Refining a nanobody against a germin-like protein

The target is a germin-like protein from Pentapetalae: MNGKFCKDPKLVTPNDFSFEGLHIPKNTSNPIGFTVTPVNVEQLPGLNTLGISMVRFDYAPNGLNPPHTHPRGTEIQVVLEGTLNVGFVTSFPDNRLFSKVLNKGDVFVFPIGLVHFQNNVGGTHVVAIASLSS

The starting nanobody is: QVQLQESGGGLVQAGGSLRLSCAASGSDLSDYSMGWYRQAPGKQREFVAISLHVLKMYAGSVKGRFTISRDNAKNTVYLQMNSLEPEDTAVYYCNVYKDYTHYWGQGTQVTVSA

Predicted starting complex, target first:
Amino acid sequence: MNGKFCKDPKLVTPNDFSFEGLHIPKNTSNPIGFTVTPVNVEQLPGLNTLGISMVRFDYAPNGLNPPHTHPRGTEIQVVLEGTLNVGFVTSFPDNRLFSKVLNKGDVFVFPIGLVHFQNNVGGTHVVAIASLSS
Amino acid sequence: QVQLQESGGGLVQAGGSLRLSCAASGSDLSDYSMGWYRQAPGKQREFVAISLHVLKMYAGSVKGRFTISRDNAKNTVYLQMNSLEPEDTAVYYCNVYKDYTHYWGQGTQVTVSA
């Protein structure tokens, strides 16, 4: 099935379009203190060809999602618990750092193609949810 | 498949300096984070410094004393450690973050004596 949702139309149910359990945290007891719970077409088949996905991030104190680049699309992220330091760097030659400390309920955008990062500089566990174009 | 080789560790007196190097092989890493973590006896491994392109990030405990740099042509990352304190004593591990995977070197011992 070449990138399409291939289920027989007569067999399609609401369950093909739902994912349960995103509230369940993953263990962050690792050297980087950061874990990811993805919700893409692998976990939610109804997303096939729709060009979006969702992810839950968990950060222990001092947890770091290191600087990284694509093939990610644009990411929009909301902090649900704790305080998270986030940022991105614009393209050469300007190379400007855009960073912010986010509190609960704050939202930040990571434009496609740019180096970006998140780290928990606080003393408590952080939960964030992001949606991505893909 | 990424292989990392650290060097430059050793014994140094407090206030001294050391420069660590980590050469990577197995793939071109210019678009991936490279950096350093450390583990003191009886403690968890902790973040020290990491770099991708122009972005450099440091743990609070080393900011202003340590400087990370890279030579992408040599697939090598460096850590310049100045004003070393006994609390900096640890095994220092090179790290690469590629395709959602952390790769680690074998570590190099840094010992800072009073």

The site centers on the target's L64 to H68, with hydrophobic V89, V115 and F117 on one side and loop residues P31 and I32 on the other. Numbering is sequential along each chain, not by an antibody scheme. Changed residues are always the nanobody's, and their contacts the target's. All structures and effects on binding are computed, not measured. Each design is built on and compared with the reference, the best so far.

We begin with S33->I/L52->Y/M57->K/Y100->Q. S33 hydrogen-bonds to the P67 backbone, L52 touches P67, H68 and V115, M57 touches L64, P67 and F117, and Y100 has no stable partner. The predicted effect is strongly negative. No reliable pose emerges, perhaps because a hydroxyl is lost and a charge enters a nonpolar patch.

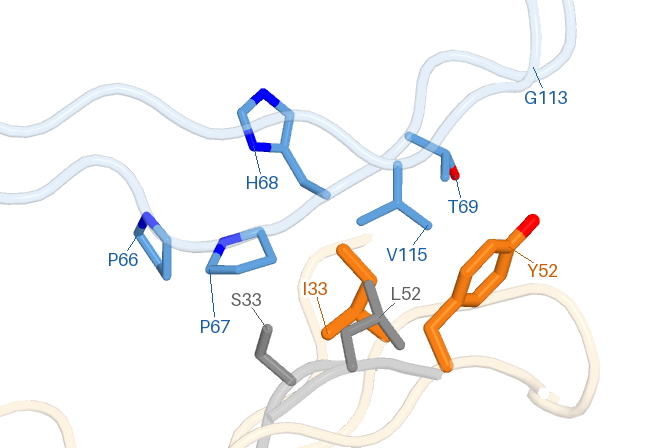
L52->Y and S33->I near target P67, H68 and V115, with old side chains gray, new ones orange and target residues blue. Dashes in these pictures mark polar contacts in a single prediction; a bond that most other predictions lack is treated as absent in the text.

In H53->K/H102->N, the first histidine rests on V115 and the second on I32 and P66. The ranking is about the same. K53 keeps V115 and N102 keeps only I32, so the contact with P66 seems dispensable.

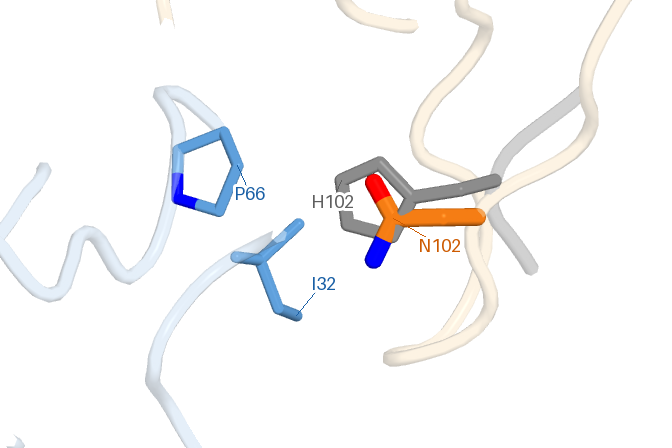
H102->N beside target I32 and P66.

Next comes L55->G/Y97->K/H102->W. L55 lies among P67, V89, V115 and F117, Y97 hydrogen-bonds to N65 and leans on P66 and H68, and H102 meets I32 and P66. The modelled interaction gets much weaker, and the placement is uncertain. Glycine would leave the hydrophobic pocket empty, though any of the changes could contribute.

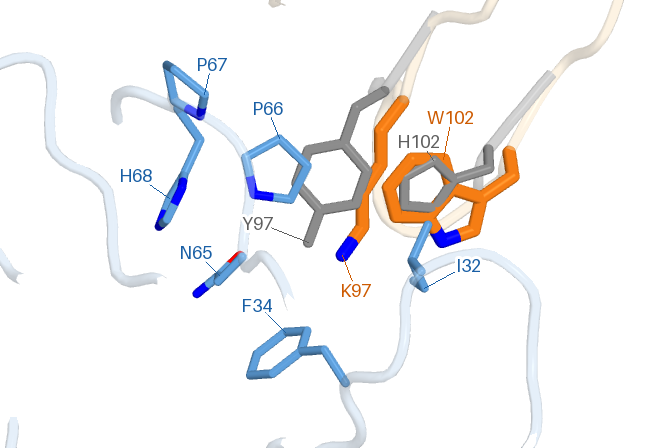
Y97->K and H102->W laid onto the reference pose, near target I32, N65 and P66.

L55->F/Y97->Q alters the same pocket leucine and the tyrosine bonded to N65. It ranks lower. F55 retains the leucine's partners while Q97 holds only P66, which points to the lost tyrosine contacts as the likelier cost.

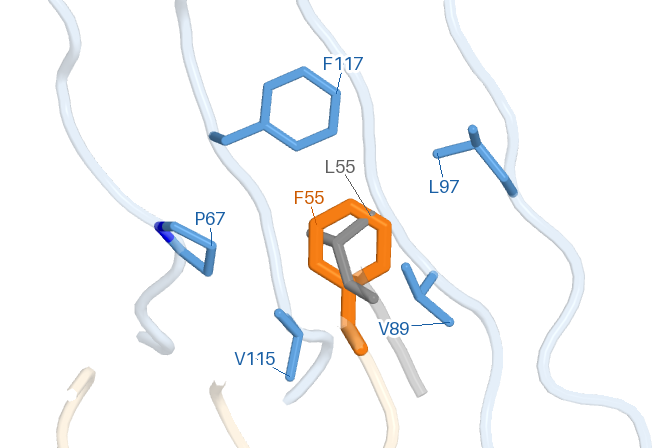
L55->F among target P67, V89, V115 and F117.

S33->G/L52->A/L55->S/Y97->F involves four residues gathered around target N65 to H68, with both leucines also reaching V115. This is predicted to impair binding severely. The model finds no dependable arrangement, plausibly because the changes strip away both nonpolar bulk and hydrogen-bonding groups.

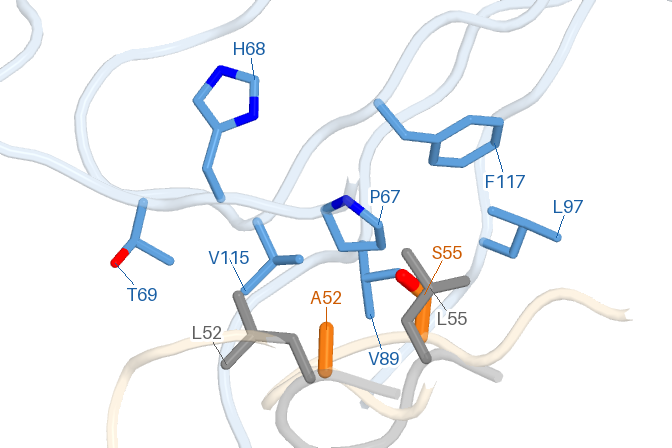
L55->S and L52->A laid onto the reference pose, near target P67, V115 and F117.

With Y97->E/H102->L, we replace the CDR3 rings that share P66 and also reach N65, H68 and I32. The design ranks worse. E97 only grazes P66 and L102 keeps just I32. A carboxylate is probably a poor substitute for a ring against proline.

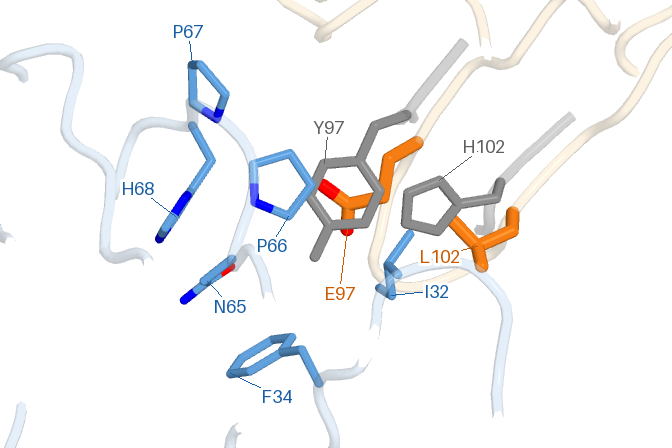
Y97->E and H102->L near target I32, N65, P66 and H68.

D31->F/Y97->I changes an aspartate that brushes T69, along with the tyrosine at N65, P66 and H68. The predicted effect is strongly negative. F31 finds no lasting partner, and I97 keeps only P66. New contacts from nanobody Y37 to P31 and from M57 to N119 apparently cannot compensate.

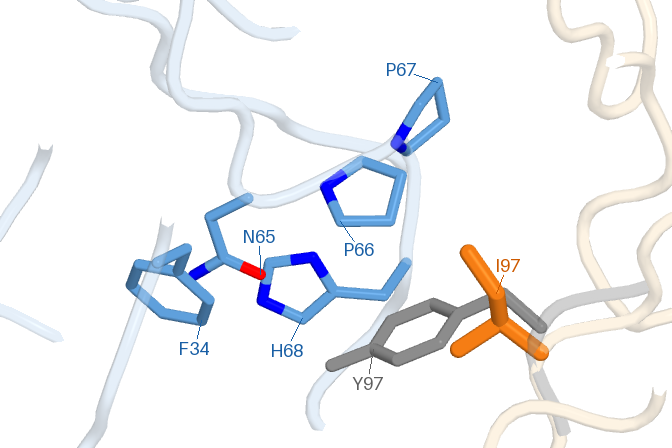
Y97->I near target N65, P66 and H68.

Now consider I50->W/V54->E/L55->Y/Y100->R. I50 covers P66 and P67, V54 touches target N95, L55 occupies the pocket, and Y100 is unengaged. The modelled interaction gets stronger, making this the reference. W50, E54 and Y55 keep their predecessors' partners, and the larger rings may cover them more fully. The gain comes even though H53 leaves V115 and R100 sits near the like charge of target R72.

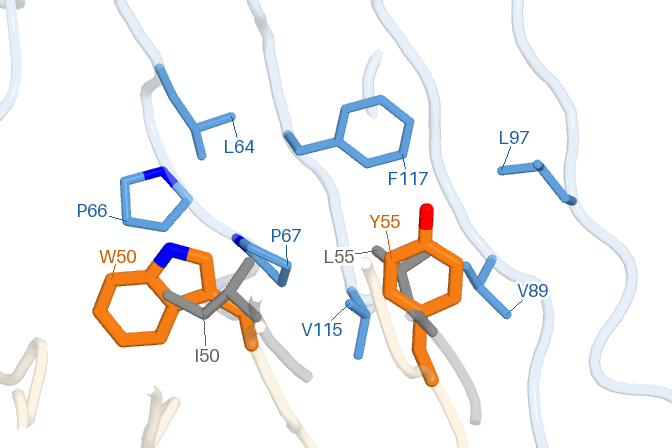
L55->Y and I50->W near target P66, P67, V89 and F117.

E54->V/R100->Y reverts the glutamate at target N95 and the arginine near R72. It ranks higher and becomes the reference. V54 still touches N95, Y100 now lies against V36 and F57, and H53 regains V115. Relief of charge repulsion and added nonpolar contact are both plausible reasons. Only W50 and Y55 now differ from the start, so that pair accounts for the predicted gain so far.

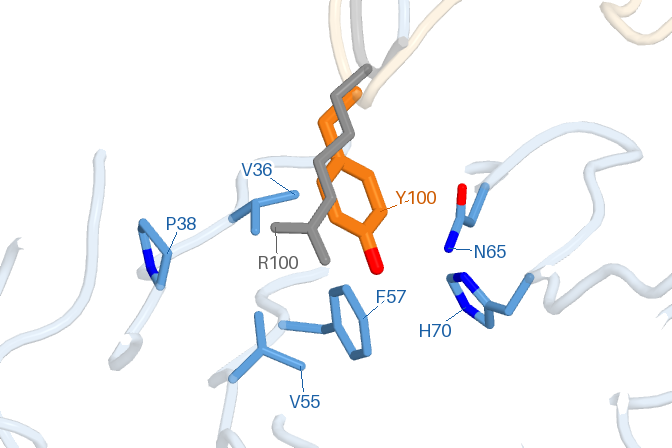
R100->Y beside target V36 and F57.

S33->R/V54->I/Y97->R/H102->F replaces the hydrogen-bond partners of P67 and N65, plus residues touching target N95 and I32. The design ranks far worse, with no trustworthy pose. Long, charged arginines may not fit against the proline-rich loop.

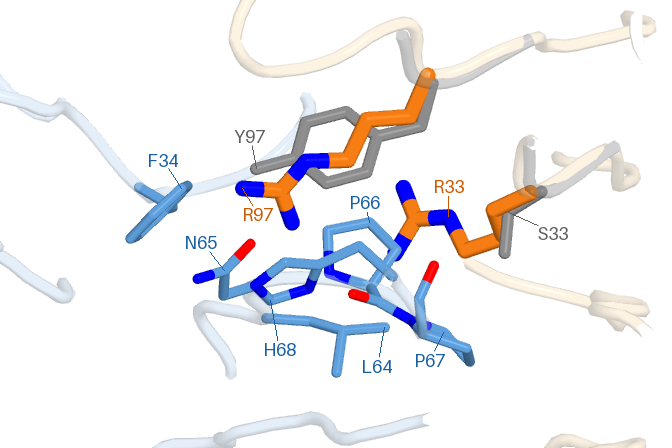
Y97->R and S33->R laid onto the reference pose, near target N65, P66 and P67.

In L52->H/V54->L/Y55->H/Y100->A, L52 and Y55 share P67 and V115, V54 meets target N95, and Y100 meets V36 and F57. Binding is predicted to suffer greatly. The pose is unresolved, but histidines would make the hydrophobic CDR2 face more polar, and alanine would remove a contacting ring.

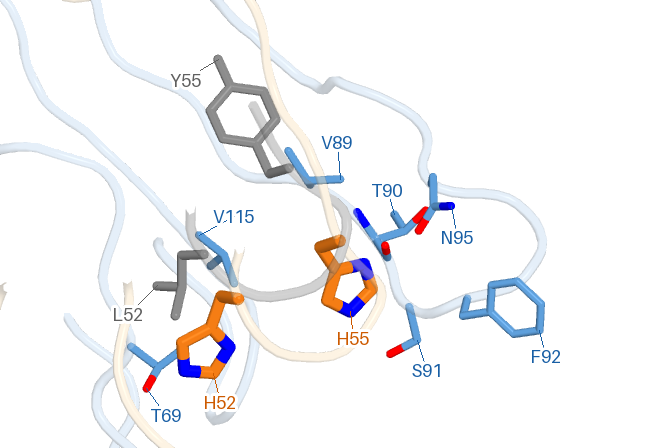
Y55->H and L52->H with target T69, V89, N95 and V115.

H53->R/Y55->F changes the histidine on V115 and the pocket tyrosine. The predicted effect is neutral, and the reference stays. R53 keeps V115 and adds a hydrogen bond to the G113 backbone, while F55 preserves the pocket contacts. The ring at 55 seems to matter more than its hydroxyl, although the two changes could offset each other.

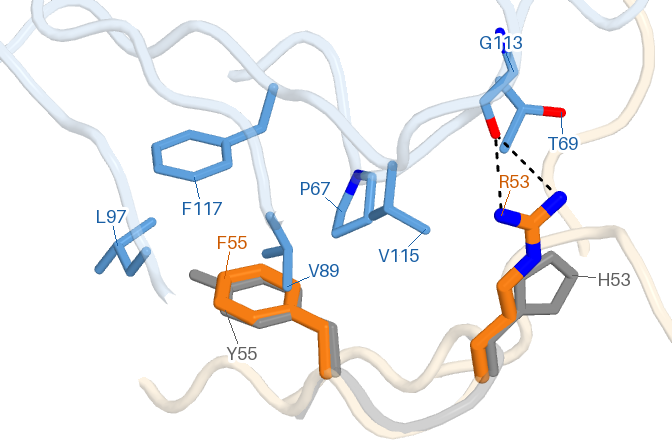
Y55->F and H53->R near target G113, V115 and F117.

D31->S/L52->Y/Y97->E affects the light touch on T69, the leucine at P67, H68 and V115, and the tyrosine bonded to N65. It ranks much lower and has no settled placement. E97 has already appeared in a lower-ranked design, and Y52 may add crowding.

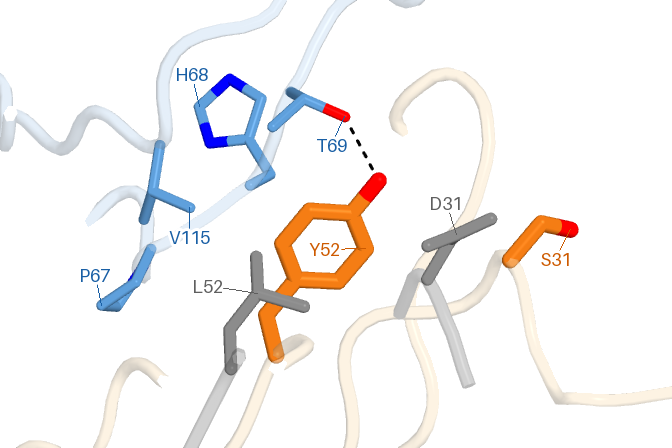
L52->Y and D31->S near target P67, H68, T69 and V115.

For W50->I/H53->R/N95->I, W50 starts on P66 and P67, H53 on V115, and the nanobody's own N95 without a regular partner. The modelled interaction is essentially unchanged, so the reference stands. I50 keeps the prolines, R53 bonds to the G113 backbone, and I95 grazes I32. M57 loses P67 and H102 loses P66, so gains and losses may cancel.

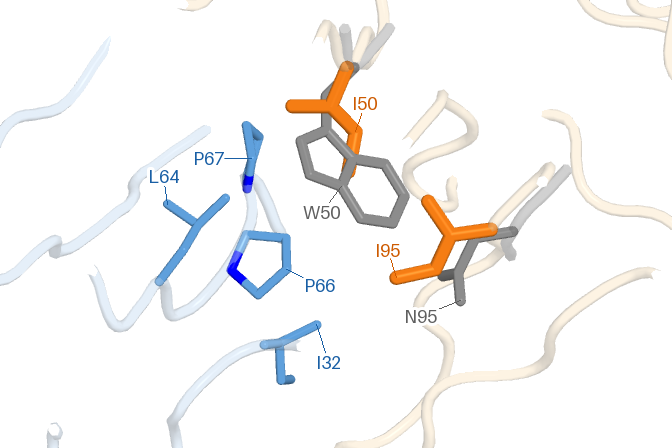
W50->I and N95->I near target I32, P66 and P67.

L52->F/H53->I/Y97->W/Y100->I changes the CDR2 pair on V115 and the tyrosines at N65 and at V36 and F57. The predicted effect is strongly negative. Without a credible pose the cause is unclear, though bulkier residues at 52 and 97 could crowd H68.

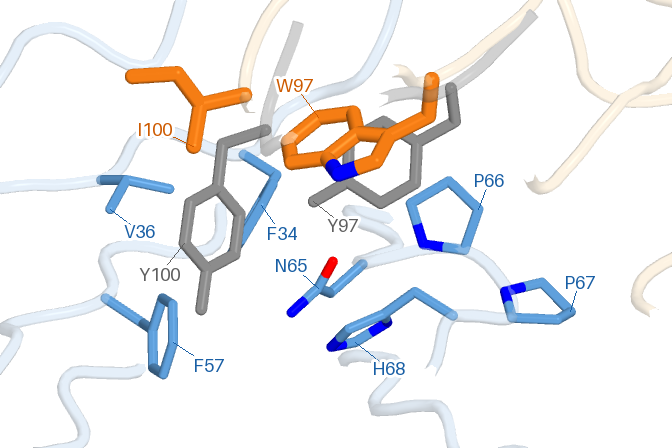
Y97->W and Y100->I laid onto the reference pose, near target V36, F57, N65 and H68.

W50->Y/H53->R/N95->I revisits the tryptophan on the prolines, the histidine on V115 and the unengaged asparagine. It is predicted to improve binding and becomes the reference. Y50 reaches L64 as well as P66 and P67. As before, R53 bonds to G113, I95 grazes I32 and H102 loses P66. Only position 50 separates this from the earlier I50/R53/I95 design, so tyrosine outperforms isoleucine here, probably through broader coverage.

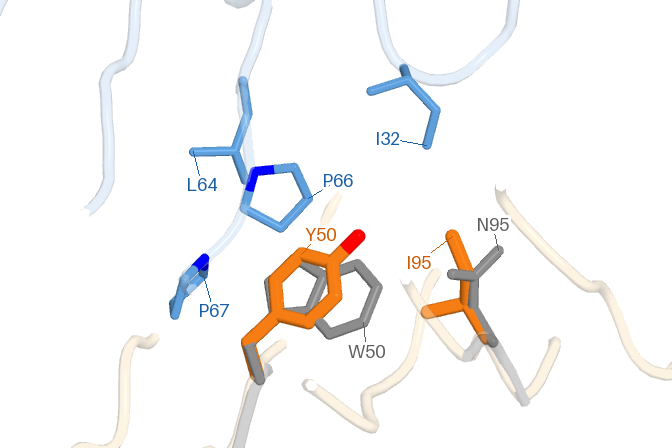
W50->Y and N95->I near target I32, L64, P66 and P67.

S33->N/V54->I/Y55->F/Y97->L alters the hydrogen-bond partners of P67 and N65, the valine at target N95 and the pocket tyrosine. The modelled interaction weakens sharply, and no pose is convincing. F55 was tolerated earlier, so the changes at 33 and 97 are likelier suspects.

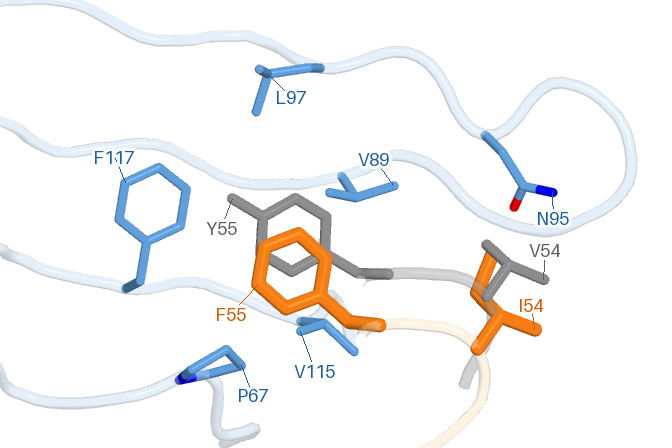
Y55->F and V54->I near target V89, N95, V115 and F117.

R53->N/Y55->M replaces the arginine at G113 and V115 and the ring in the pocket. The design ranks worse. N53 keeps V115 but loses the backbone bond, while M55 touches the same residues as tyrosine. The missing bond, a less complete fit by flexible methionine, or both may be responsible.

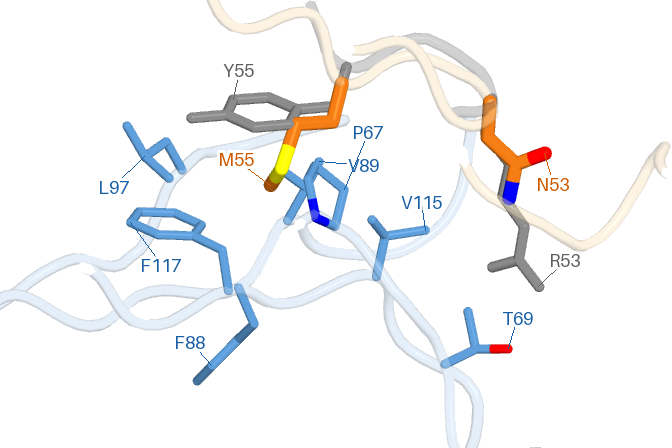
Y55->M and R53->N near target P67, V89, V115 and F117.

The best design carries I50->Y/H53->R/L55->Y/N95->I and ranks far higher than the start, with a confidently predicted interface: QVQLQESGGGLVQAGGSLRLSCAASGSDLSDYSMGWYRQAPGKQREFVAYSLRVYKMYAGSVKGRFTISRDNAKNTVYLQMNSLEPEDTAVYYCIVYKDYTHYWGQGTQVTVSA

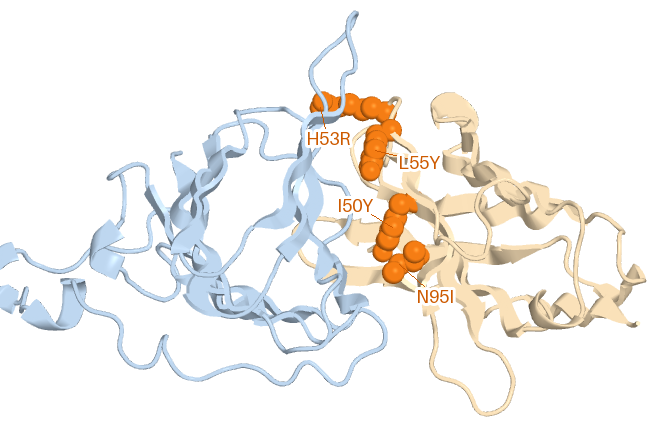
The final complex, with the target pale blue, the nanobody pale orange and side chains that differ from the start as orange spheres.

The predictions favor aromatic cover for this target's prolines and neighboring hydrophobic residues: tyrosine at nanobody position 50 across L64, P66 and P67, and tyrosine or perhaps phenylalanine at 55 against V89, V115 and F117. They also favor keeping small S33 for its backbone hydrogen bond, L52 and M57 for nonpolar contact, and Y97 for its ring and its bond to N65. Every design replacing S33, L52 or Y97 ranks lower, although none changes them alone.

Around this core, Y100 suits target V36 and F57, and framework residues Y37, R45, F47 and W104 cover P31, I32 and L64. Positions 53 and 102 appear more tolerant, and the separate value of R53 and I95 is unproven. The predictions argue against small or strongly polar residues at 55, charges against the proline loop, and probably a positive charge near target R72.